# Shaping a nanobody interface on ribonuclease VapC

An arginine projects from a helix of ribonuclease VapC from Sphingosinicellaceae, offering a binder both a positive charge and a long aliphatic stem. Beside it lie hydrophobic helical residues and a polar loop, and this site is the target of the nanobody examined here. All structures and effects come from computational prediction, so real binding may differ.

Target sequence: MILLDTGVAINLRDQHEPTRQRLRERSSDPRISIITQVELAAGLHRKDADERRAMRLAVLLRGVTVLPFTVAEAAVYARILAVAGFSRRKLLDRLIAATAVANEVPLATVNPDDFADVPDLEIEDWR

Starting nanobody: DVQLQASGGGSVQAGGSLRLSCVASQNPSDFYLLGWYRQVPGSQRERVALIIENMTFYAGSVEGRFTISRDNAKNSIYLQMNNLKPEDSAVYYCRAFNGDDYWGQGTQVTVSS

This is the structural model for those sequences.
């Protein structure tokens, strides 16, 4: 079981073949955080958004399991702050990382350095 | 207007097998997503197995035991269920999505210990 960060989810939405192949070889049960779903929804309102992006998002969201953000994830986030200190810039990434840690699953990312300071996180580098 | 007709459910002992079928009123290749979901009374419908753009996806609880397939010539989608467990008991629904969602009427699967 594996949690995909928002960057990997965007690659899947956009039919990026190397990412699709990597997922095919790795897991048939991909997960995303509810935080990633929020970020993907926000992406439909950018200037470069089009009707194809909305359709591809609708397909993606039907294919993945969305993990909730509960008190368990919030407790993990508090632990990240205790170790690494507060960063507004990293807020969303750390909520996603907290989801991976709380669910005891690895995080797949194309930006592994962004998560290097998260304790107890297993990172899979999908660059 | 798309219609999906599910069949193949029934009762079986744990460790047994069943094959579900879903006949669509048009070619399955017309859909971005095809799949099977299941529901136990009092719970939300959950994903079991999907075909999305020639990739297959499975819930972790069924991976290695269930296989989704399709036969476009017969307008059909299948779910082969092996090594069935009591927790697989549910109503199984087929789904197709092309921008609109279409659902079959469901077929009951009951697995006894």
């Amino acid at each position: 079981m594996i949690l995909l960060d928002t960057g990997v989810a965007i690659n899947l939405r956009d039919q990026h073949e190397p990412t699709r192949q990597r997922l095919r070889e790795r897991s048939s049960d991909p997960r995303i955080s509810i935080i990633t779903q929020v970020e993907l929804a926000a992406g439909l309102h950018r200037k470069d958004a089009d009707e194809r992006r909305a359709m591809r998002l609708a397909v993606l969201l039907r294919g993945v399991t969305v993990l909730p953000f509960t008190v368990a994830e919030a407790a993990v986030y508090a632990r990240i702050l205790a170790v690494a200190g507060f960063s507004r810039r990293k807020l969303l990434d750390r909520l996603i990382a907290a989801t991976a840690v709380a669910n005891e699953v690895p995080l797949a990312t194309v930006n592994p350095d962004d998560f290097a300071d998260v304790p107890d996180l297993e990172i899979e580098d999908w660059r | 207007d798309v219609q999906l007709q599910a069949s193949g459910g029934g009762s079986v002992q744990a460790g047994g097998s069943l094959r579900l079928s879903c006949v669509a009123s048009q070619n399955p290749s017309d859909f971005y997503l095809l799949g099977w979901y299941r529901q136990v009374p009092g719970s939300q419908r959950e994903r079991v197995a999907l075909i999305i753009e020639n990739m297959t996806f499975y819930a972790g609880s069924v991976e290695g035991r269930f296989t989704i397939s399709r036969d476009n010539a017969k307008n059909s989608i299948y779910l082969q269920m092996n090594n069935l467990k009591p927790e697989d008991s549910a109503v199984y629904y087929c789904r197709a999505f092309n921008g609109d969602d279409y659902w079959g009427q469901g077929t009951q699967v009951t697995v006894s210990s």

Numbering is sequential along each chain rather than following an antibody scheme, and residues belong to the nanobody unless assigned to the target. Initially, Leu33, Arg95, Phe97 and Asp101 surround target Arg62, while CDR2 reaches toward target Arg20 and the loop around target Pro30. Each mutant is built from, and compared with, the best design so far, called the reference.

## 1. Y32K and F97Y

Together, Y32K in CDR1 and F97Y in CDR3 are predicted to be neutral, leaving the reference unchanged. Lys32 keeps the tyrosine's contact with target Val59 but loses target Met55. Tyr97, like phenylalanine, lies against target Met55, Ala58, Val59 and Arg62, suggesting that either ring suits this surface.

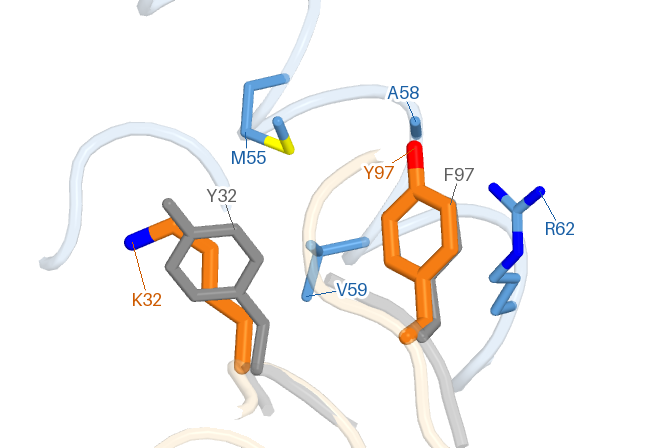
Y32K and F97Y (old side chains gray, new orange) beside target Met55, Ala58, Val59 and Arg62 (blue). Dashes in these pictures mark polar contacts in a single prediction; the text counts only contacts that most of the models share.

## 2. I52R and Y58S

The CDR2 mutations I52R and Y58S are expected to reduce affinity greatly. In the reference, Ile52 grazes target Val59 and Gly63, and Tyr58 shares a backbone hydrogen bond with target Ser28. The mutant cannot be placed reliably. A charge beside hydrophobic residues may be responsible, although the two mutations are not separated.

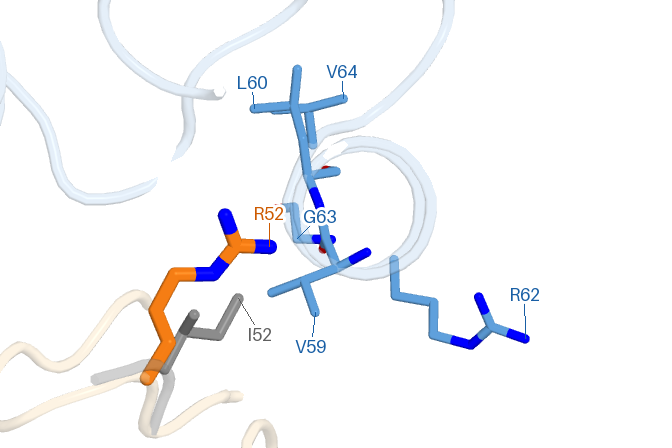
I52R overlaid on the reference pose, near target Val59, Leu60, Arg62, Gly63 and Val64.

## 3. P28T and T56L

For P28T in CDR1 with T56L in CDR2, the predicted effect is strongly negative. Pro28 has no stable target contact and Thr56 only brushes target Ser28, so the contacts do not explain why the mutant lacks a dependable binding mode. Removing proline might alter the shape of CDR1.

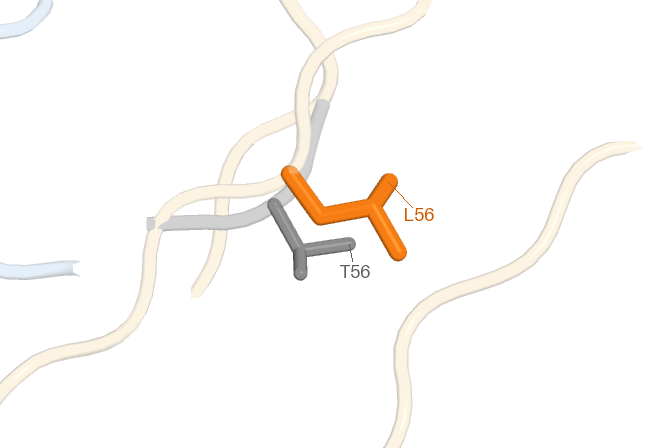
T56L, with no target residue close enough to draw.

## 4. L50I and D101H

Combining L50I in CDR2 with D101H in CDR3 is predicted to weaken binding severely. Leu50 lightly touches target Arg62 and Gly63, while Asp101 forms a salt bridge with that arginine. The mutant's placement is uncertain. Histidine cannot supply the negative charge, a plausible cause, though altered branching at position 50 may contribute.

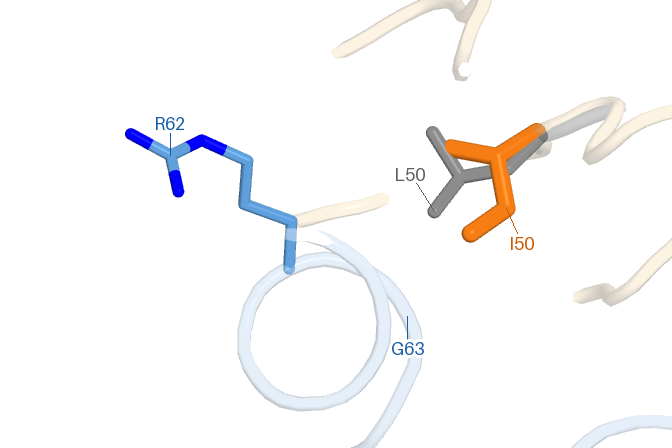
L50I overlaid on the reference pose, beside target Arg62 and Gly63.

## 5. F97D

On its own, F97D is predicted to be highly deleterious. Phe97 covers target Met55, Ala58, Val59 and Arg62, and no convincing complex emerges with aspartate. This largely nonpolar patch appears to need a broad hydrophobic surface more than an additional acid near the arginine.

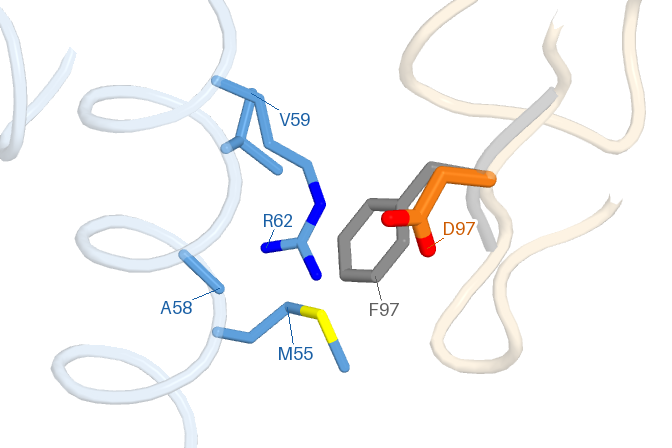
F97D overlaid on the reference pose, facing target Met55, Ala58, Val59 and Arg62.

## 6. F57Y

The CDR2 mutation F57Y is expected to reduce affinity sharply. Phe57 rests on target Pro30, whereas the tyrosine mutant has no well-defined position. Since only a hydroxyl is added, the ring tip probably lacks either room or a hydrogen-bonding partner.

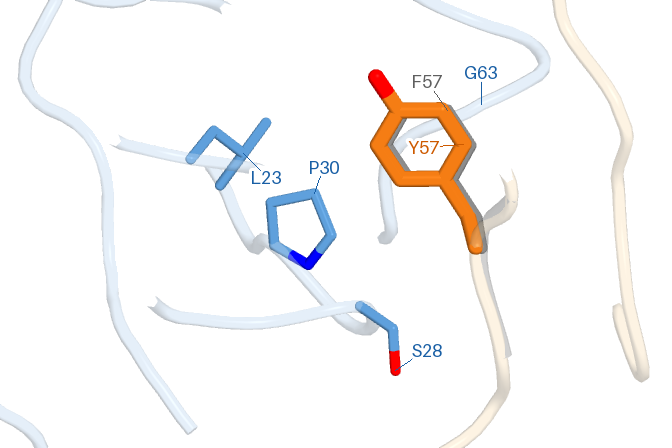
F57Y overlaid on the reference pose, among target Leu23, Ser28, Pro30 and Gly63.

## 7. I52Y and N98D

I52Y in CDR2 with N98D in CDR3 is predicted to strengthen binding, and this mutant becomes the reference. Where isoleucine scarcely reaches the surface, Tyr52 packs against target Leu12, Val59 and Gly63. Asp98 loses the asparagine's marginal contact with target Met55.

Elsewhere, Arg47 gains a hydrogen bond to the backbone of target Arg62, Tyr58 and Glu63 lose their bonds to target Ser28, and Phe97 leaves target Met55. Better filling of the hydrophobic patch by Tyr52 is the likeliest explanation, but N98D may share the credit.

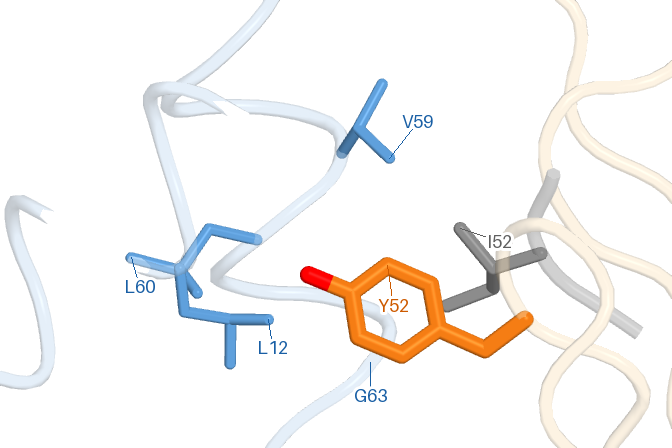
I52Y beside target Leu12, Val59, Leu60 and Gly63.

## 8. L50A and D101A

The predicted effect of L50A with D101A is strongly negative. Leu50 now sits against target Gly63, and Asp101 both packs and pairs its charge with target Arg62. Two alanines remove bulk and charge together, and either loss could explain why no reliable complex results.

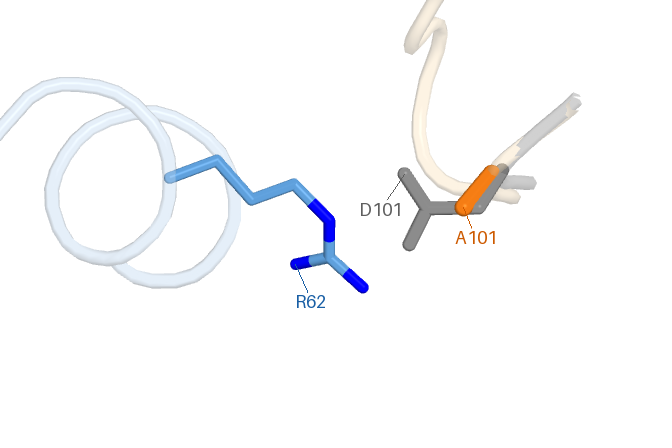
D101A overlaid on the reference pose, beside target Arg62.

## 9. F57T and D101A

Pairing F57T with D101A is predicted to weaken binding greatly. In this reference, Phe57 spans target Leu23, Ser28, Asp29 and Pro30, a surface that threonine is probably too small to cover. The mutant cannot be positioned with confidence, but it also lacks the acid facing target Arg62, so the cause remains ambiguous.

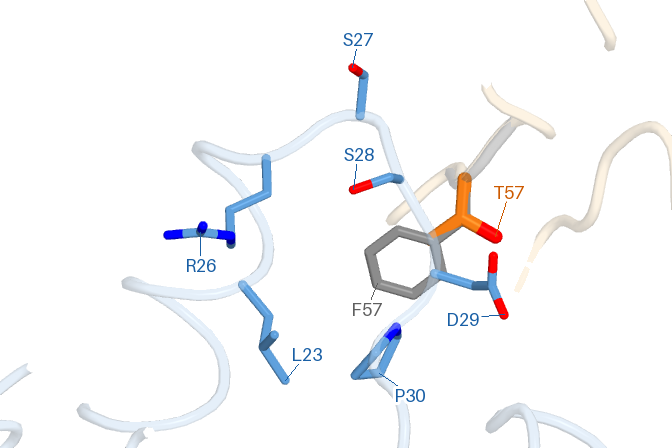
F57T overlaid on the reference pose, near target Leu23, Arg26, Ser27, Ser28, Asp29 and Pro30.

## 10. Y32V

Y32V in CDR1 is expected to reduce affinity. Valine retains the contact with target Val59 but not target Met55. Tyr52 also loses target Leu12 and Gly63, and Arg47 its bond to target Arg62, although Glu53 gains a salt bridge to target Arg20 and Phe97 regains target Met55. Because Lys32 gives up the same methionine contact in a neutral mutant, the wider rearrangement may matter more than that local loss.

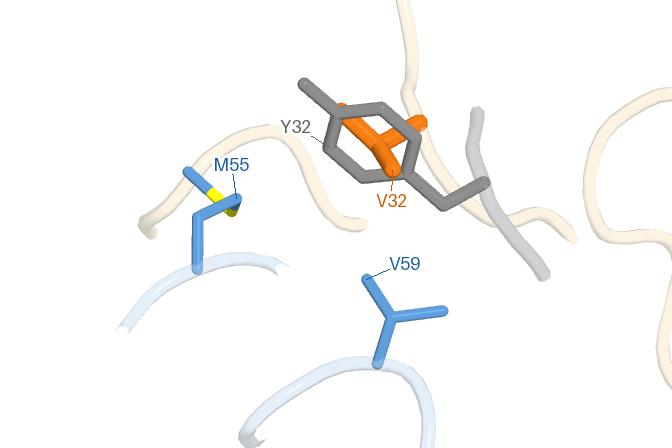
Y32V beside target Met55 and Val59.

## 11. Y52R and Y58F

Y52R with Y58F is predicted to be highly deleterious. The mutant, which has no trustworthy orientation, replaces the ring lying on target Leu12, Val59 and Gly63 with a charged side chain. Tyr58 bonds to target Ser27 through its backbone, as phenylalanine also could. Suspicion therefore falls on Arg52, shared with mutant 2, although neither mutant isolates it.

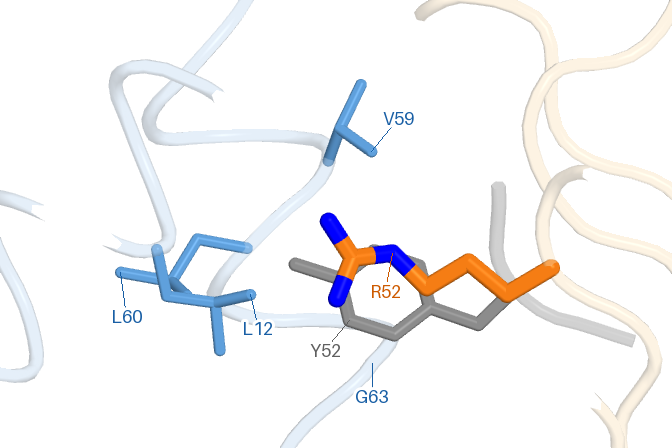
Y52R overlaid on the reference pose, near target Leu12, Val59, Leu60 and Gly63.

## 12. L33M and F57Y

For L33M in CDR1 combined with F57Y, the predicted effect is large and negative. Leu33 normally leans on target Arg62, and Phe57 on target Leu23 and the neighbouring loop, but the mutant's contacts cannot be assigned. F57Y alone has a similar outcome on the starting design, so little can be inferred about methionine.

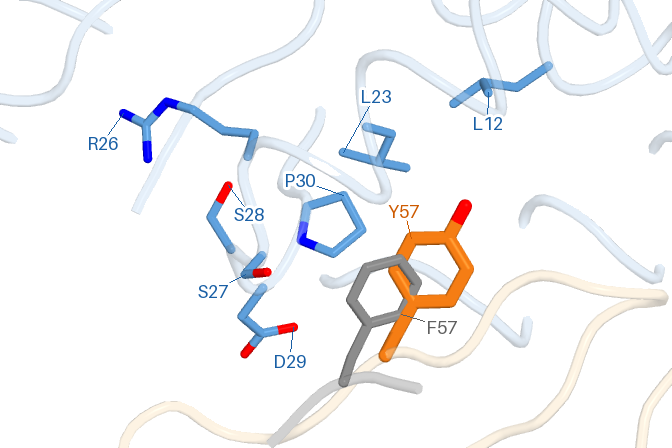
F57Y among target Leu12, Leu23, Arg26, Ser27, Ser28, Asp29 and Pro30.

## 13. L34I

The CDR1 mutation L34I is expected to enhance affinity and is carried into the reference. Neither leucine nor isoleucine contacts the target consistently, yet Glu53 gains a salt bridge with target Arg56. The effect is presumably indirect, perhaps through internal packing that adjusts the binding loops.

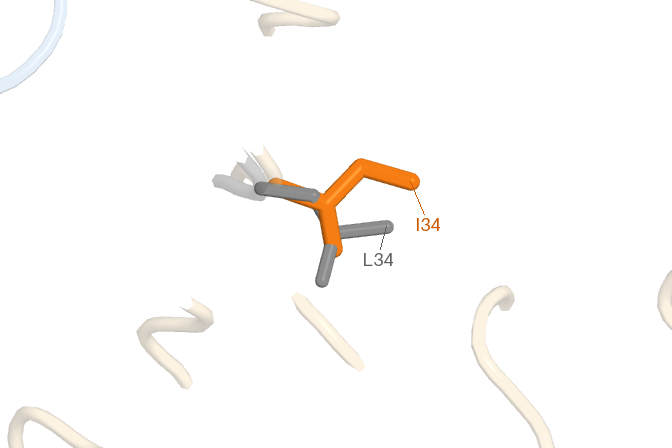
L34I, with no target residue near enough to show.

## 14. T56L and Y58L

In CDR2, T56L with Y58L is predicted to be beneficial, and both mutations enter the reference. Thr56 skims target Arg26 and Ser27, whereas Leu56 skims target Ser28. At position 58, the backbone hydrogen bond moves from target Ser27 to Ser28, against which the leucine also packs.

Tyr37 gains a hydrogen bond to the backbone of target Arg62, Glu53 adds a salt bridge with target Arg20, and Tyr52 exchanges target Leu12 for Leu60. Arg47 and Leu50 stop packing against target Asp29 and Gly63, respectively. The interface seems to resettle, with neither mutation separately creditable. Since T56L is accommodated here, P28T becomes the likelier liability in mutant 3, although the backgrounds differ.

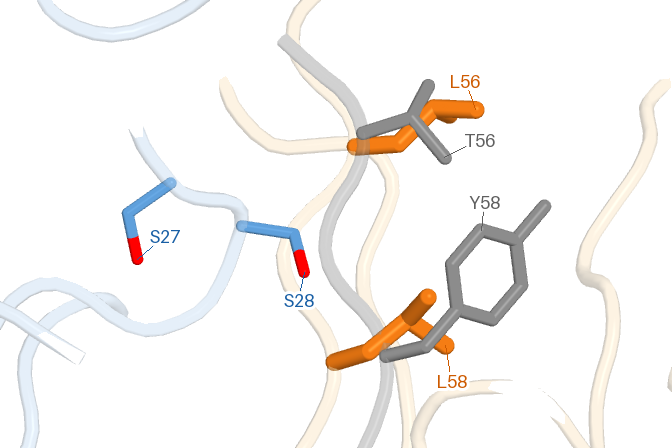
T56L and Y58L beside target Ser27 and Ser28.

## 15. L33W and A59Y

Introducing L33W in CDR1 and A59Y in CDR2 is expected to reduce affinity drastically. Leu33 lies against target Arg62, and Ala59 just reaches target Asp29. Either large ring could crowd the interface, but without a credible complex this remains conjecture.

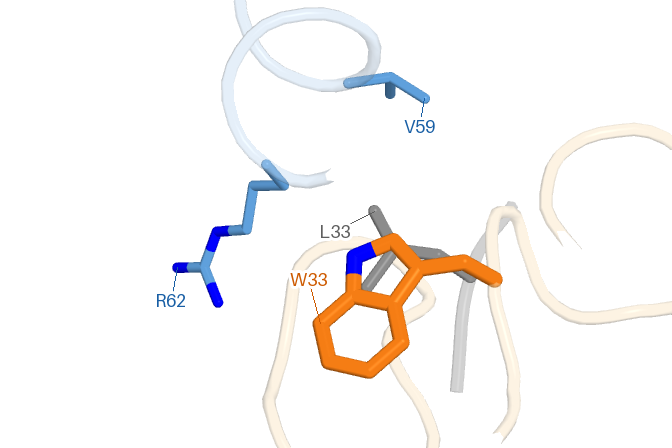
L33W overlaid on the reference pose, beside target Val59 and Arg62.

## 16. L33Q and R95Q

L33Q in CDR1 with R95Q in CDR3 is predicted to weaken binding greatly. Both original residues pack against target Arg62, whereas the glutamines only graze it, with Gln33 also brushing target Val59. Tyr37 loses its hydrogen bond and Tyr52 loses target Leu60 and Gly63, while Leu50 and nanobody Met55 gain contacts with target Arg62 and Leu23, respectively. Lost packing apparently outweighs any relief of repulsion between the two arginines.

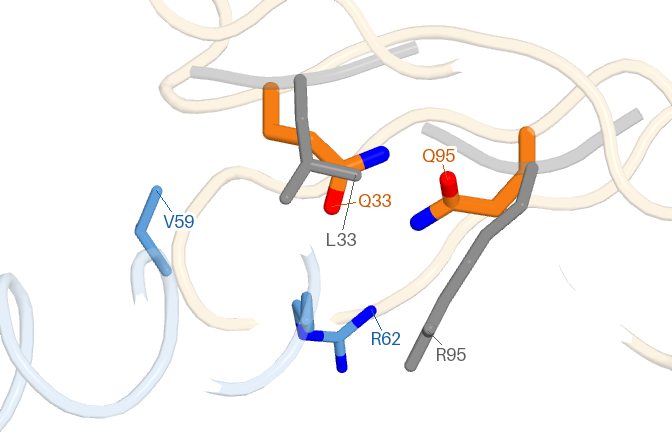
L33Q and R95Q beside target Val59 and Arg62.

## What the target asks of a binder

The best design is mutant 14, which carries L34I, I52Y, T56L, Y58L and N98D. Its interface is confidently modelled, and it is predicted to bind far better than the starting nanobody.

Final sequence: DVQLQASGGGSVQAGGSLRLSCVASQNPSDFYLIGWYRQVPGSQRERVALIYENMLFLAGSVEGRFTISRDNAKNSIYLQMNNLKPEDSAVYYCRAFDGDDYWGQGTQVTVSS

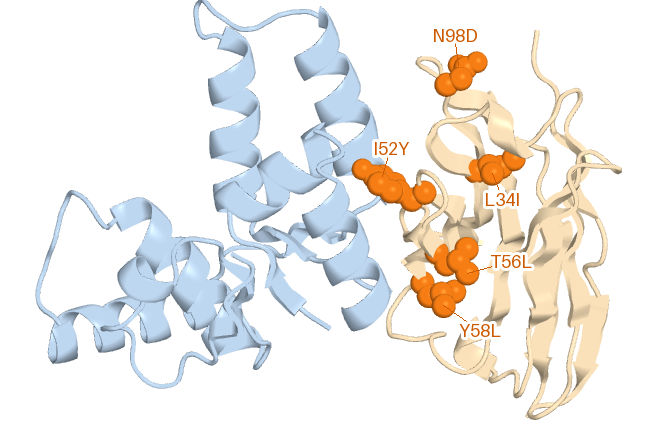
The final complex, with the target pale blue, the nanobody pale orange and side chains that differ from the start as orange spheres.

The predictions favor enclosing target Arg62 with packing from Leu33 and Arg95, an acid at position 101, and a hydrogen bond from Tyr37 to its backbone. On the hydrophobic surface around target Val59, they favor aromatic rings at positions 52 and 97, and tyrosine over valine at 32. Phenylalanine is preferred at 57, against target Leu23 and Pro30. Glu53 complements target Arg20 and Arg56, Leu58 pairs its backbone with target Ser28, and Ile34 appears to help indirectly.

The clearest changes to avoid are aspartate at 97 and a ring hydroxyl at 57. Evidence from paired mutations also argues, less directly, against arginine at 52, removing the acid at 101, and replacing Pro28, Leu33 or Leu50.